# Antibody substitutions against a bacterial Hsp90 ATPase activator homologue

The target is a bacterial Activator of Hsp90 ATPase homologue 1/2-like C-terminal domain-containing protein.

Target sequence: MSERSAKHSTFVIERNYKHSPARVFAAWAGQAAKASWFPKAEEFDFRVGGREFNRGGPPGGPVYTFDACYQEIVQNTRIVYSYTLNMEDKRMSVSVTTVEFESVDGGTRLIYTEQGVFLDGLDTPEQREHGTKVMLDRLGEVLDAQ

Starting antibody Fv, numbered sequentially along each chain: VH: EVQLVQSGPELKKPGASVKVSCKASGYLFFFDGINWVRQAPGQGLEWMGWIIILNHEKTYADDFKGRFVFSLDTSVSTAYLQISSLKAEDTAVYYCERANEDSNWGQGTLVTVSS VL: DIQVTQSPSSLSASVGDRVTITCITSTDISNKLNWYQQKPGKVPKLLISGASTLRPGVPSRFSGSGSGTDFTLTISSLQPEDVATYYCLQYYTNTLTFGQGTKVEIK

Predicted complex (target, then binder):
């Protein structure tokens, strides 16, 4: 139902990449590199207090926006950002995401933790987690191709 | 680069059902949509509707409400068009198209409905 | 639903001719109109988005103009490889509408 509601969720995804933490981190830190596995940003300011903003959606359909603020960046180690996801003027969700890059034998263990609130049934945590897994698998494919 | 590869041609009798698949062999961003477009023999393009990757939201053109159902299986990057209670006038090529600024088209699937 | 009337339905022109195809919409759609080319036996291809934005890889002899209700696709110098059916598509609302198409042939 699309009545007023707030559903809270936390999910954790781990991925092992056969690439160094510096290499994996670089795929998050550069606009061009990130665009190969994540929607291309209209604004991309990778620093504490910096914004990452993009929008999309099919022509004639709703315009979706991703609006993030970087809260902490520890080189090759950790990124923390808050973000909102809107459909038109409606807030779908608000999240805090932590990405950790751990050096392991043969590469990097990436730990993606997202805590969020999902508003008014406009999306579900289950769909968000699934979409995030697909996105992180795509990151692995991009890293392997280079 | 995204490629959309559709399932092969179908020959069906009236009253049957068909399910056309449209597999992306690249990456579909979650803001993308999949349009479905019909082209009957010798006719122009007809927009049937679309489905959004992010939340599976569907929109159907008025003439396609009812017997036509869009779906997604994002785990295999595949969109589906199911047509039930097939009629002779459903004979057409059915295209899927990635609904974003770049516009990538599948090769089309001919569905032929005849007795 | 927004009506889209495309004209002419067909035309025949010589190599080098300037070709003009129009789409008229029943309501103001701002610049929310795309142009597609479908060559014989091929899938459609987006030529112009947003009424006037030429897509990468499309020859510069193609151009689009207009806003509101009147839109034009122009081929400044028709080439043999431009033989195709051309379609406009309005996307102002969530119910998209193709024009009927314009078949372009060489004399």
């Amino acid at each position: 139902m699309s009545e007023r509601s707030a559903k809270h969720s936390t999910f954790v995804i781990e991925r092992n990449y056969k690439h160094s933490p510096a290499r994996v981190f670089a795929a998050w830190a550069g606009q061009a590199a990130k665009a190969s596995w994540f929607p291309k940003a209209e604004e991309f300011d990778f620093r504490v207090g910096g914004r990452e903003f993009n929008r999309g959606g099919p022509p004639g359909g709703p315009v979706y926006t991703f609006d993030a603020c970087y809260q902490e960046i520890v080189q090759n180690t950790r990124i923390v950002y808050s973000y909102t996801l809107n459909m038109e003027d409606k807030r779908m969700s608000v999240s805090v995401t932590t990405v950790e890059f751990e050096s392991v034998d043969g590469g990097t263990r990436l730990i993606y933790t997202e805590q969020g609130v999902f508003l008014d049934g406009l999306d579900t945590p289950e769909q968000r987690e699934h979409g995030t897994k697909v996105m992180l698998d795509r990151l692995g494919e991009v890293l392997d191709a280079q | 680069e995204v490629q959309l590869v559709q399932s092969g041609p179908e020959l069906k009798k009236p009253g049957a059902s068909v399910k056309v698949s449209c597999k992306a062999s690249g990456y579909l961003f979650f803001f993308d949509g999949i349009n479905w477009v019909r082209q009957a023999p010798g006719q122009g393009l007809e927009w049937m509707g679309w489905i959004i990757i992010l939340n599976h939201e569907k929109t159907y053109a008025d003439d396609f409400k009812g017997r036509f159902v869009f779906s997604l299986d994002t785990s295999v990057s595949t969109a589906y068009l199911q047509i039930s209670s097939l009629k002779a006038e459903d004979t057409a090529v059915y295209y899927c198209e990635r609904a974003n600024e770049d516009s990538n088209w599948g090769q089309g699937t001919l569905v032929t409905v005849s007795s | 639903d927004i009506q889209v009337t495309q004209s002419p339905s067909s035309l025949s022109a010589s190599v080098g001719d300037r070709v003009t195809i129009t789409c008229i919409t029943s309501t103001d759609i701002s610049n929310k109109l795309n142009w597609y080319q479908q060559k014989p036996g091929k899938v459609p291809k987006l030529l112009i988005s947003g009424a006037s934005t030429l897509r990468p890889g499309v020859p510069s002899r193609f151009s689009g103009s207009g806003s509101g209700t009147d839109f034009t696709l122009t081929i400044s110098s028709l080439q043999p490889e431009d033989v195709a059916t051309y379609y406009c598509l309005q996307y102002y609302t969530n119910t998209l509408t193709f024009g009927q198409g314009t078949k372009v042939e060489i004399k």

All structures and effects on binding described here are computed predictions, not measurements.

## Heavy-chain L54->E and A99->T

Problem: How would binding shift if the starting design, the initial reference, took on heavy-chain L54->E and A99->T?

Solution: It would likely weaken, so neither is kept. Heavy-chain L54 rests against target Y64, L85 and M92. Glutamate trades these contacts for a salt bridge with target R128, beside the like-charged D123. Heavy-chain position 99 switches from target P58 to P59. Lost hydrophobic packing and repulsion may outweigh the bridge, though the substitutions' effects cannot be separated.

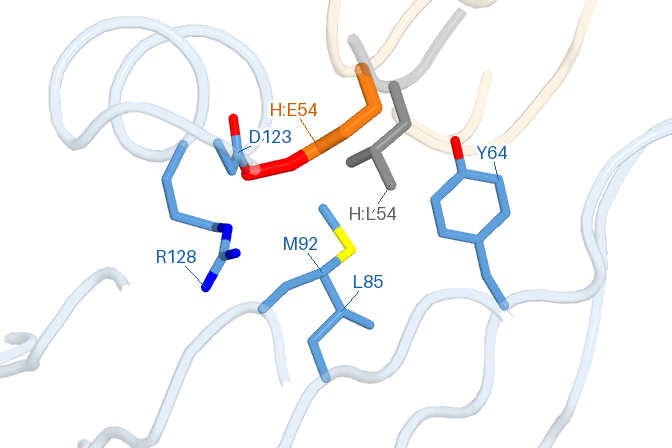
Heavy-chain L54->E, with the old side chain gray, the new one orange, and target Y64, L85, M92, D123 and R128 blue. Here and below, any dashes link polar atoms that lie close in one sampled model; the text counts only contacts that most of the models share.

## Heavy-chain F31->V and A99->R

Problem: After heavy-chain F31->V and A99->R, does binding go down?

Solution: Yes, predicted binding falls sharply, and the reference stands. Heavy-chain F31 lies across target strand residues R55, G56, Y64, T65 and L85, while heavy-chain A99 meets target P58. The variant cannot be placed reliably, so there are no new contacts to explain the loss.

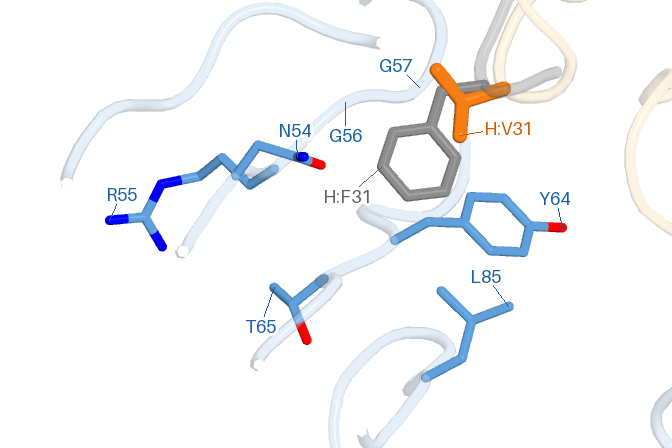
Heavy-chain F31->V with target R55, G56, Y64, T65 and L85.

## Heavy-chain F30->W and N55->D

Problem: Do heavy-chain F30->W and N55->D compromise binding relative to the reference?

Solution: No, they are a predicted improvement, and both enter the reference. Tryptophan keeps target F38 and exchanges P39 for F66, L85 and M135. Aspartate turns a glancing contact into packing against target Y64, M92 and D123, with a hydrogen bond to Y64 and a backbone one to Q127. Either substitution could account for the gain.

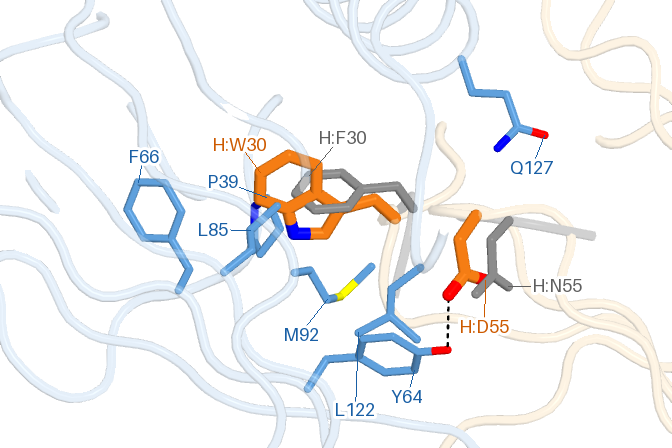
Heavy-chain F30->W and N55->D with target P39, Y64, F66, L85, M92 and Q127.

## Heavy-chain F31->L

Problem: Is heavy-chain F31->L favourable or unfavourable for binding?

Solution: It is predicted to be strongly unfavourable, so phenylalanine stays. Leucine retains target G56 and Y64 but loses N54, R55 and L85. This stretch of strand probably needs a broad, flat ring to cover it.

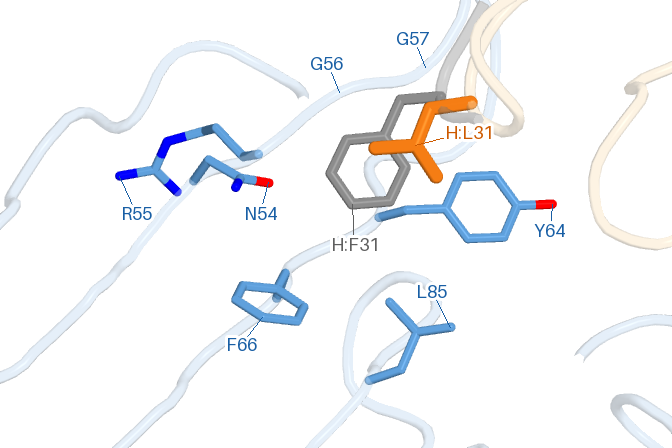
Heavy-chain F31->L with target N54, R55, G56, Y64 and L85.

## Heavy-chain L54->N and D55->P

Problem: How would binding respond to heavy-chain L54->N and D55->P?

Solution: It would likely weaken, and both are dropped. Asparagine hydrogen-bonds to target Q127 but abandons Y64, L85 and M92. Proline keeps only the packing against target Y64 and loses both of aspartate's hydrogen bonds. Either loss could matter.

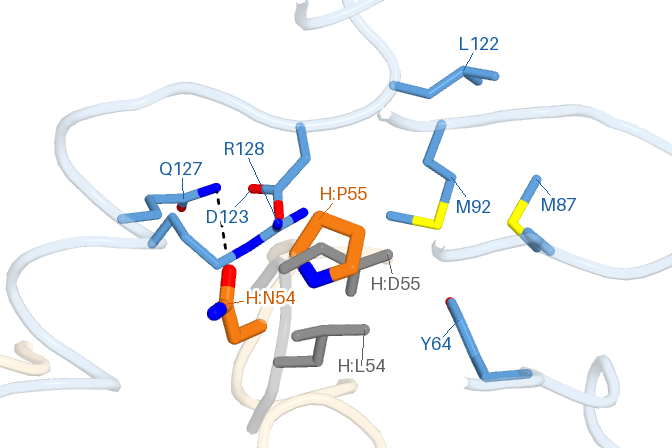
Heavy-chain L54->N and D55->P with target Y64, M92, D123 and Q127.

## Heavy-chain W30->M and D55->N

Problem: After heavy-chain W30->M and D55->N, does binding fall?

Solution: No, predicted binding stays about level, and the reference is unchanged. Methionine touches target F38 and P39 but misses F66, L85 and M135. Asparagine only grazes the target, without aspartate's hydrogen bonds. Heavy-chain F31 gains a backbone hydrogen bond with target G57, but the contacts do not readily explain why the losses cost so little.

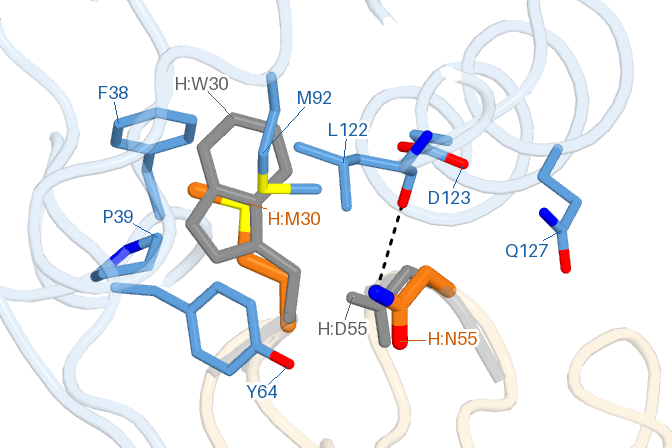
Heavy-chain W30->M and D55->N with target F38, P39, Y64 and Q127.

## Light-chain Y91->F

Problem: Does light-chain Y91->F compromise binding?

Solution: No, it is predicted to roughly match the reference, which keeps tyrosine. Either ring sits against target P59, suggesting that the hydroxyl adds little.

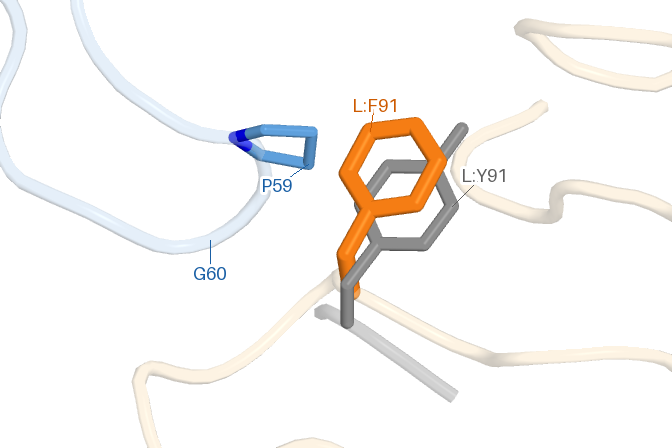
Light-chain Y91->F with target P59 and G60.

## Heavy-chain E57->I

Problem: Does heavy-chain E57->I help or hinder binding?

Solution: It is expected to hinder binding and is not kept. Both side chains merely brush target Y64. Nearby, heavy-chain L54 and D55 both lose contact with target M92, and the latter also with target D123, so the cost may be indirect.

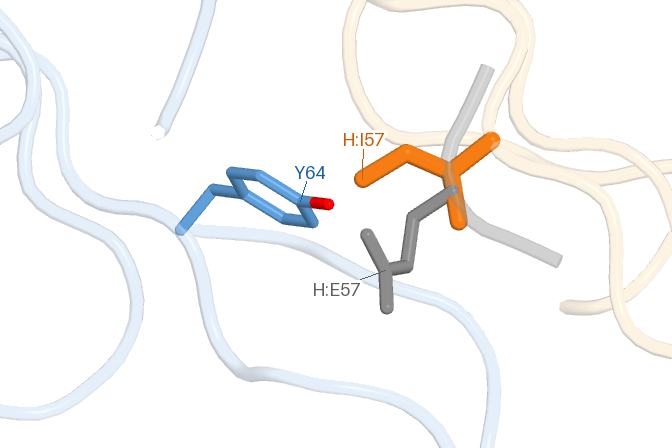
Heavy-chain E57->I with target Y64.

## Heavy-chain W30->Y and L54->N

Problem: How would binding shift with heavy-chain W30->Y and L54->N?

Solution: It would likely weaken greatly, so the reference stands. Tyrosine leaves the hydrophobic group of target F38, F66, L85 and M135 for polar D123 and Q127. Asparagine replaces leucine's packing with a backbone hydrogen bond to target Q127. The new polar contacts seem unable to make up for the lost hydrophobic ones.

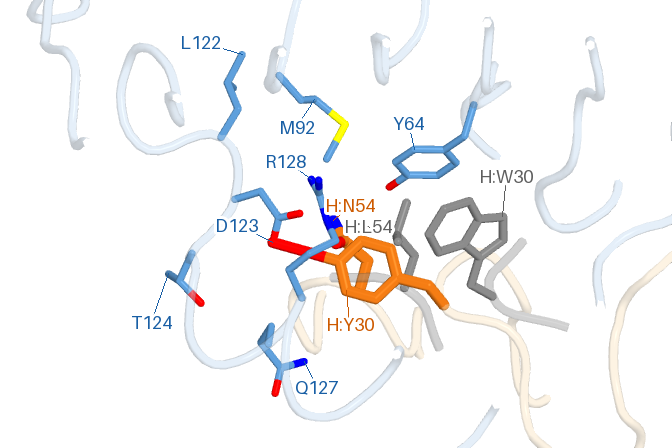
Heavy-chain W30->Y and L54->N with target Y64, M92, D123 and Q127.

## Heavy-chain D55->E

Problem: After heavy-chain D55->E, does binding decline?

Solution: Yes, predicted binding drops steeply, and aspartate stays. Glutamate only skims target L122 and Q127, losing the hydrogen bonds to Y64 and Q127 and the packing around them. Heavy-chain F31 and L54 also lose target L85. With the charge unchanged, the extra methylene probably spoils a close fit.

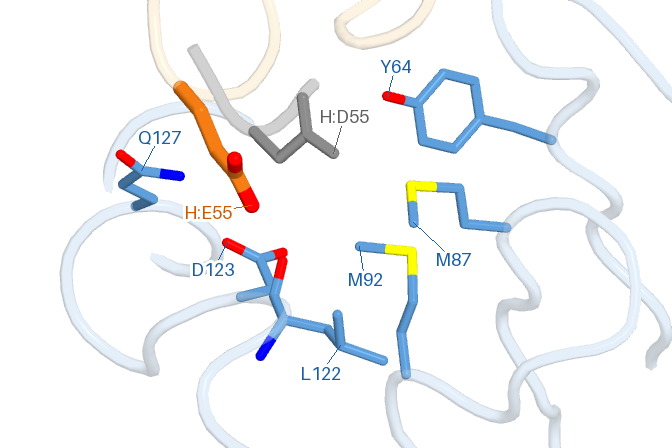
Heavy-chain D55->E with target Y64, M92, L122, D123 and Q127.

## Heavy-chain F31->Y

Problem: Does heavy-chain F31->Y compromise binding relative to the reference?

Solution: No, it is a predicted improvement and joins the reference. The ring still covers target N54, R55, G56 and Y64, exchanging L85 for P39. Tyrosine also hydrogen-bonds to target N54 and the backbone of F66, so its hydroxyl plausibly adds polar anchoring to the aromatic packing.

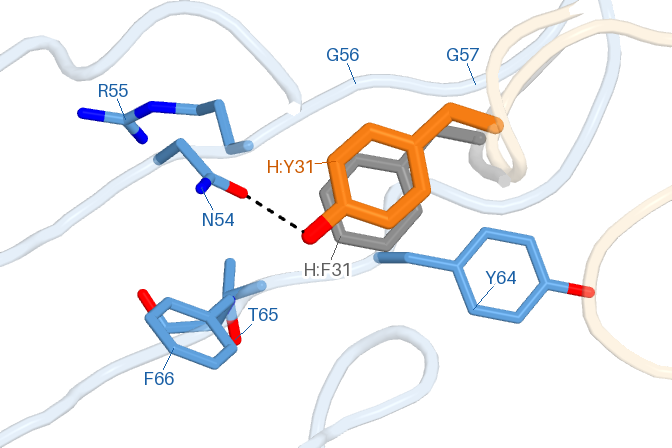
Heavy-chain F31->Y with target N54, R55, G56, Y64 and F66.

## Heavy-chain L54->V

Problem: Is heavy-chain L54->V favourable or unfavourable for binding?

Solution: The prediction is unfavourable, so leucine remains. Valine still meets target Y64 but no longer L85. Being hydrophobic is apparently not enough without leucine's reach.

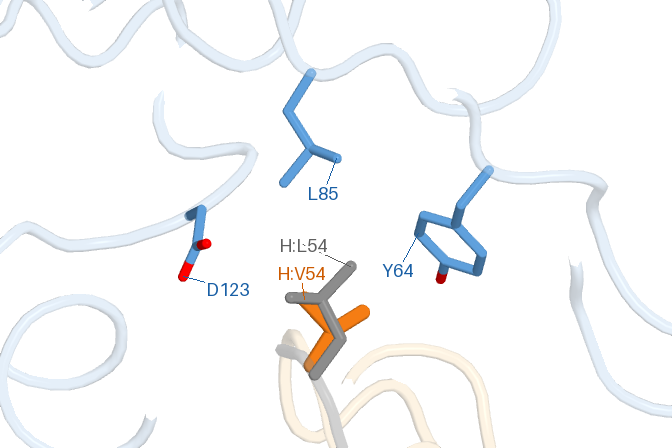
Heavy-chain L54->V with target Y64, L85 and D123.

## Heavy-chain D55->N and light-chain N94->Y

Problem: How would binding change with heavy-chain D55->N and light-chain N94->Y?

Solution: It would probably strengthen, and both are carried forward. Heavy-chain N55 keeps aspartate's contacts, adding packing against target D123 and a hydrogen bond to the backbone of target L122. A neutral amide can donate that bond and may sit more easily beside an acid. Light-chain Y94 replaces a backbone hydrogen bond to target G60 with packing against G61 and P62 and a hydrogen bond to E88. Neither substitution can be credited alone.

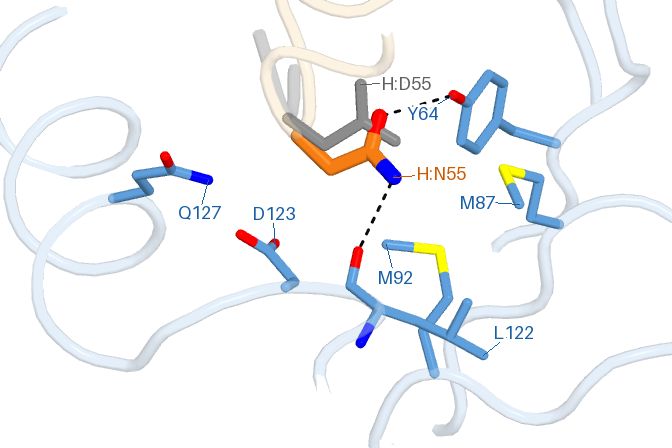
Heavy-chain D55->N with target Y64, M92, L122, D123 and Q127.

## Heavy-chain I52->L and light-chain Y94->R

Problem: After heavy-chain I52->L and light-chain Y94->R, does binding go down?

Solution: Yes, predicted binding is far weaker, and both are dropped. Leucine keeps target P58 and P62 but loses Y64. Arginine gives up tyrosine's contacts and scarcely reaches target G60. Heavy-chain N55 also parts from target Y64 and M92, suggesting that the disruption spreads.

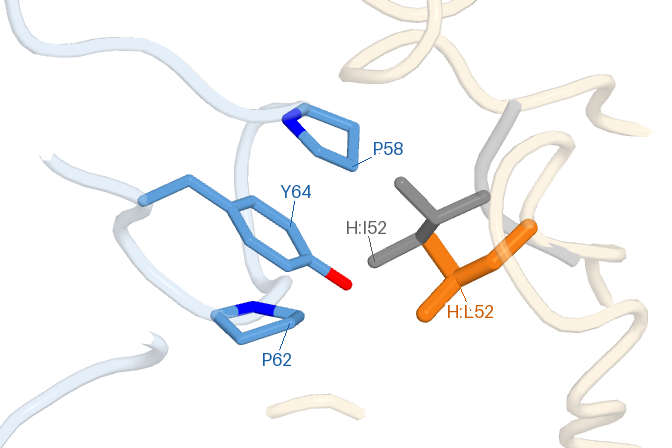
Heavy-chain I52->L with target P58, P62 and Y64.

## Heavy-chain G33->L and L54->F

Problem: Do heavy-chain G33->L and L54->F compromise binding?

Solution: Yes, the predicted loss is severe, and the reference stands. Heavy-chain G33 lies just within reach of target P58, and heavy-chain L54 fits against target Y64 and L85. Added bulk might crowd either site, but the variant yields no trustworthy complex in which to check.

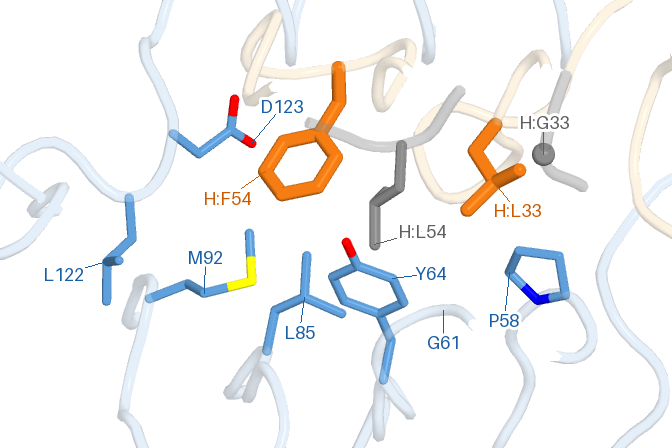
Heavy-chain G33->L and L54->F with target P58, Y64, L85 and M92.

## The final reference and what the target wants

The best design carries heavy-chain F30->W and F31->Y and light-chain N94->Y, with heavy-chain position 55 back at asparagine. Its interface is confidently modelled, and it is predicted to bind far better than the start.

Final sequence: VH: EVQLVQSGPELKKPGASVKVSCKASGYLFWYDGINWVRQAPGQGLEWMGWIIILNHEKTYADDFKGRFVFSLDTSVSTAYLQISSLKAEDTAVYYCERANEDSNWGQGTLVTVSS VL: DIQVTQSPSSLSASVGDRVTITCITSTDISNKLNWYQQKPGKVPKLLISGASTLRPGVPSRFSGSGSGTDFTLTISSLQPEDVATYYCLQYYTYTLTFGQGTKVEIK

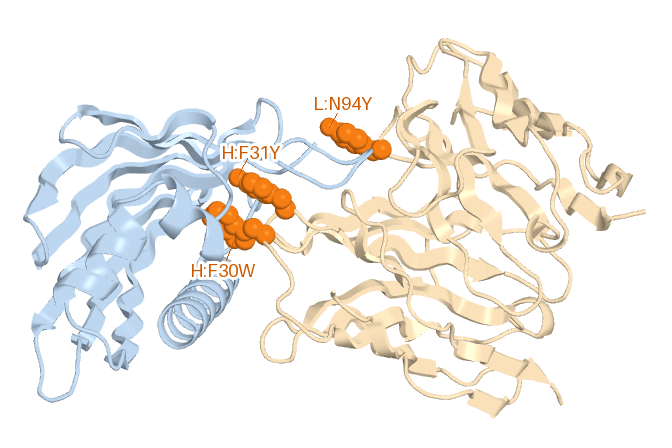
The final complex, with the target pale blue, the binder pale orange and side chains that differ from the start as orange spheres.

The predictions favour aromatic side chains in the first heavy-chain binding loop. The clearest case is Y31, which covers target N54 to G56 and Y64 and hydrogen-bonds to N54. Heavy-chain W30 reaches the hydrophobic group around target F66 and M135, although a variant containing methionine does about as well.

In the second heavy-chain loop, they favour keeping I52, L54 and E57, with a short polar residue, asparagine or aspartate, at 55. These residues surround target Y64, while leucine also reaches target L85. Against the target's glycine- and proline-rich loop, either tyrosine or phenylalanine serves at light-chain 91, and tyrosine looks useful at light-chain 94, though that rests on paired substitutions.

The predictions argue against aliphatic residues at heavy-chain 31, valine at 54, glutamate at 55 and isoleucine at 57. Less certainly, because they come only in pairs, they also disfavour polar or aromatic residues at heavy-chain 54, tyrosine at 30, added bulk at 33 or 99, and arginine at light-chain 94.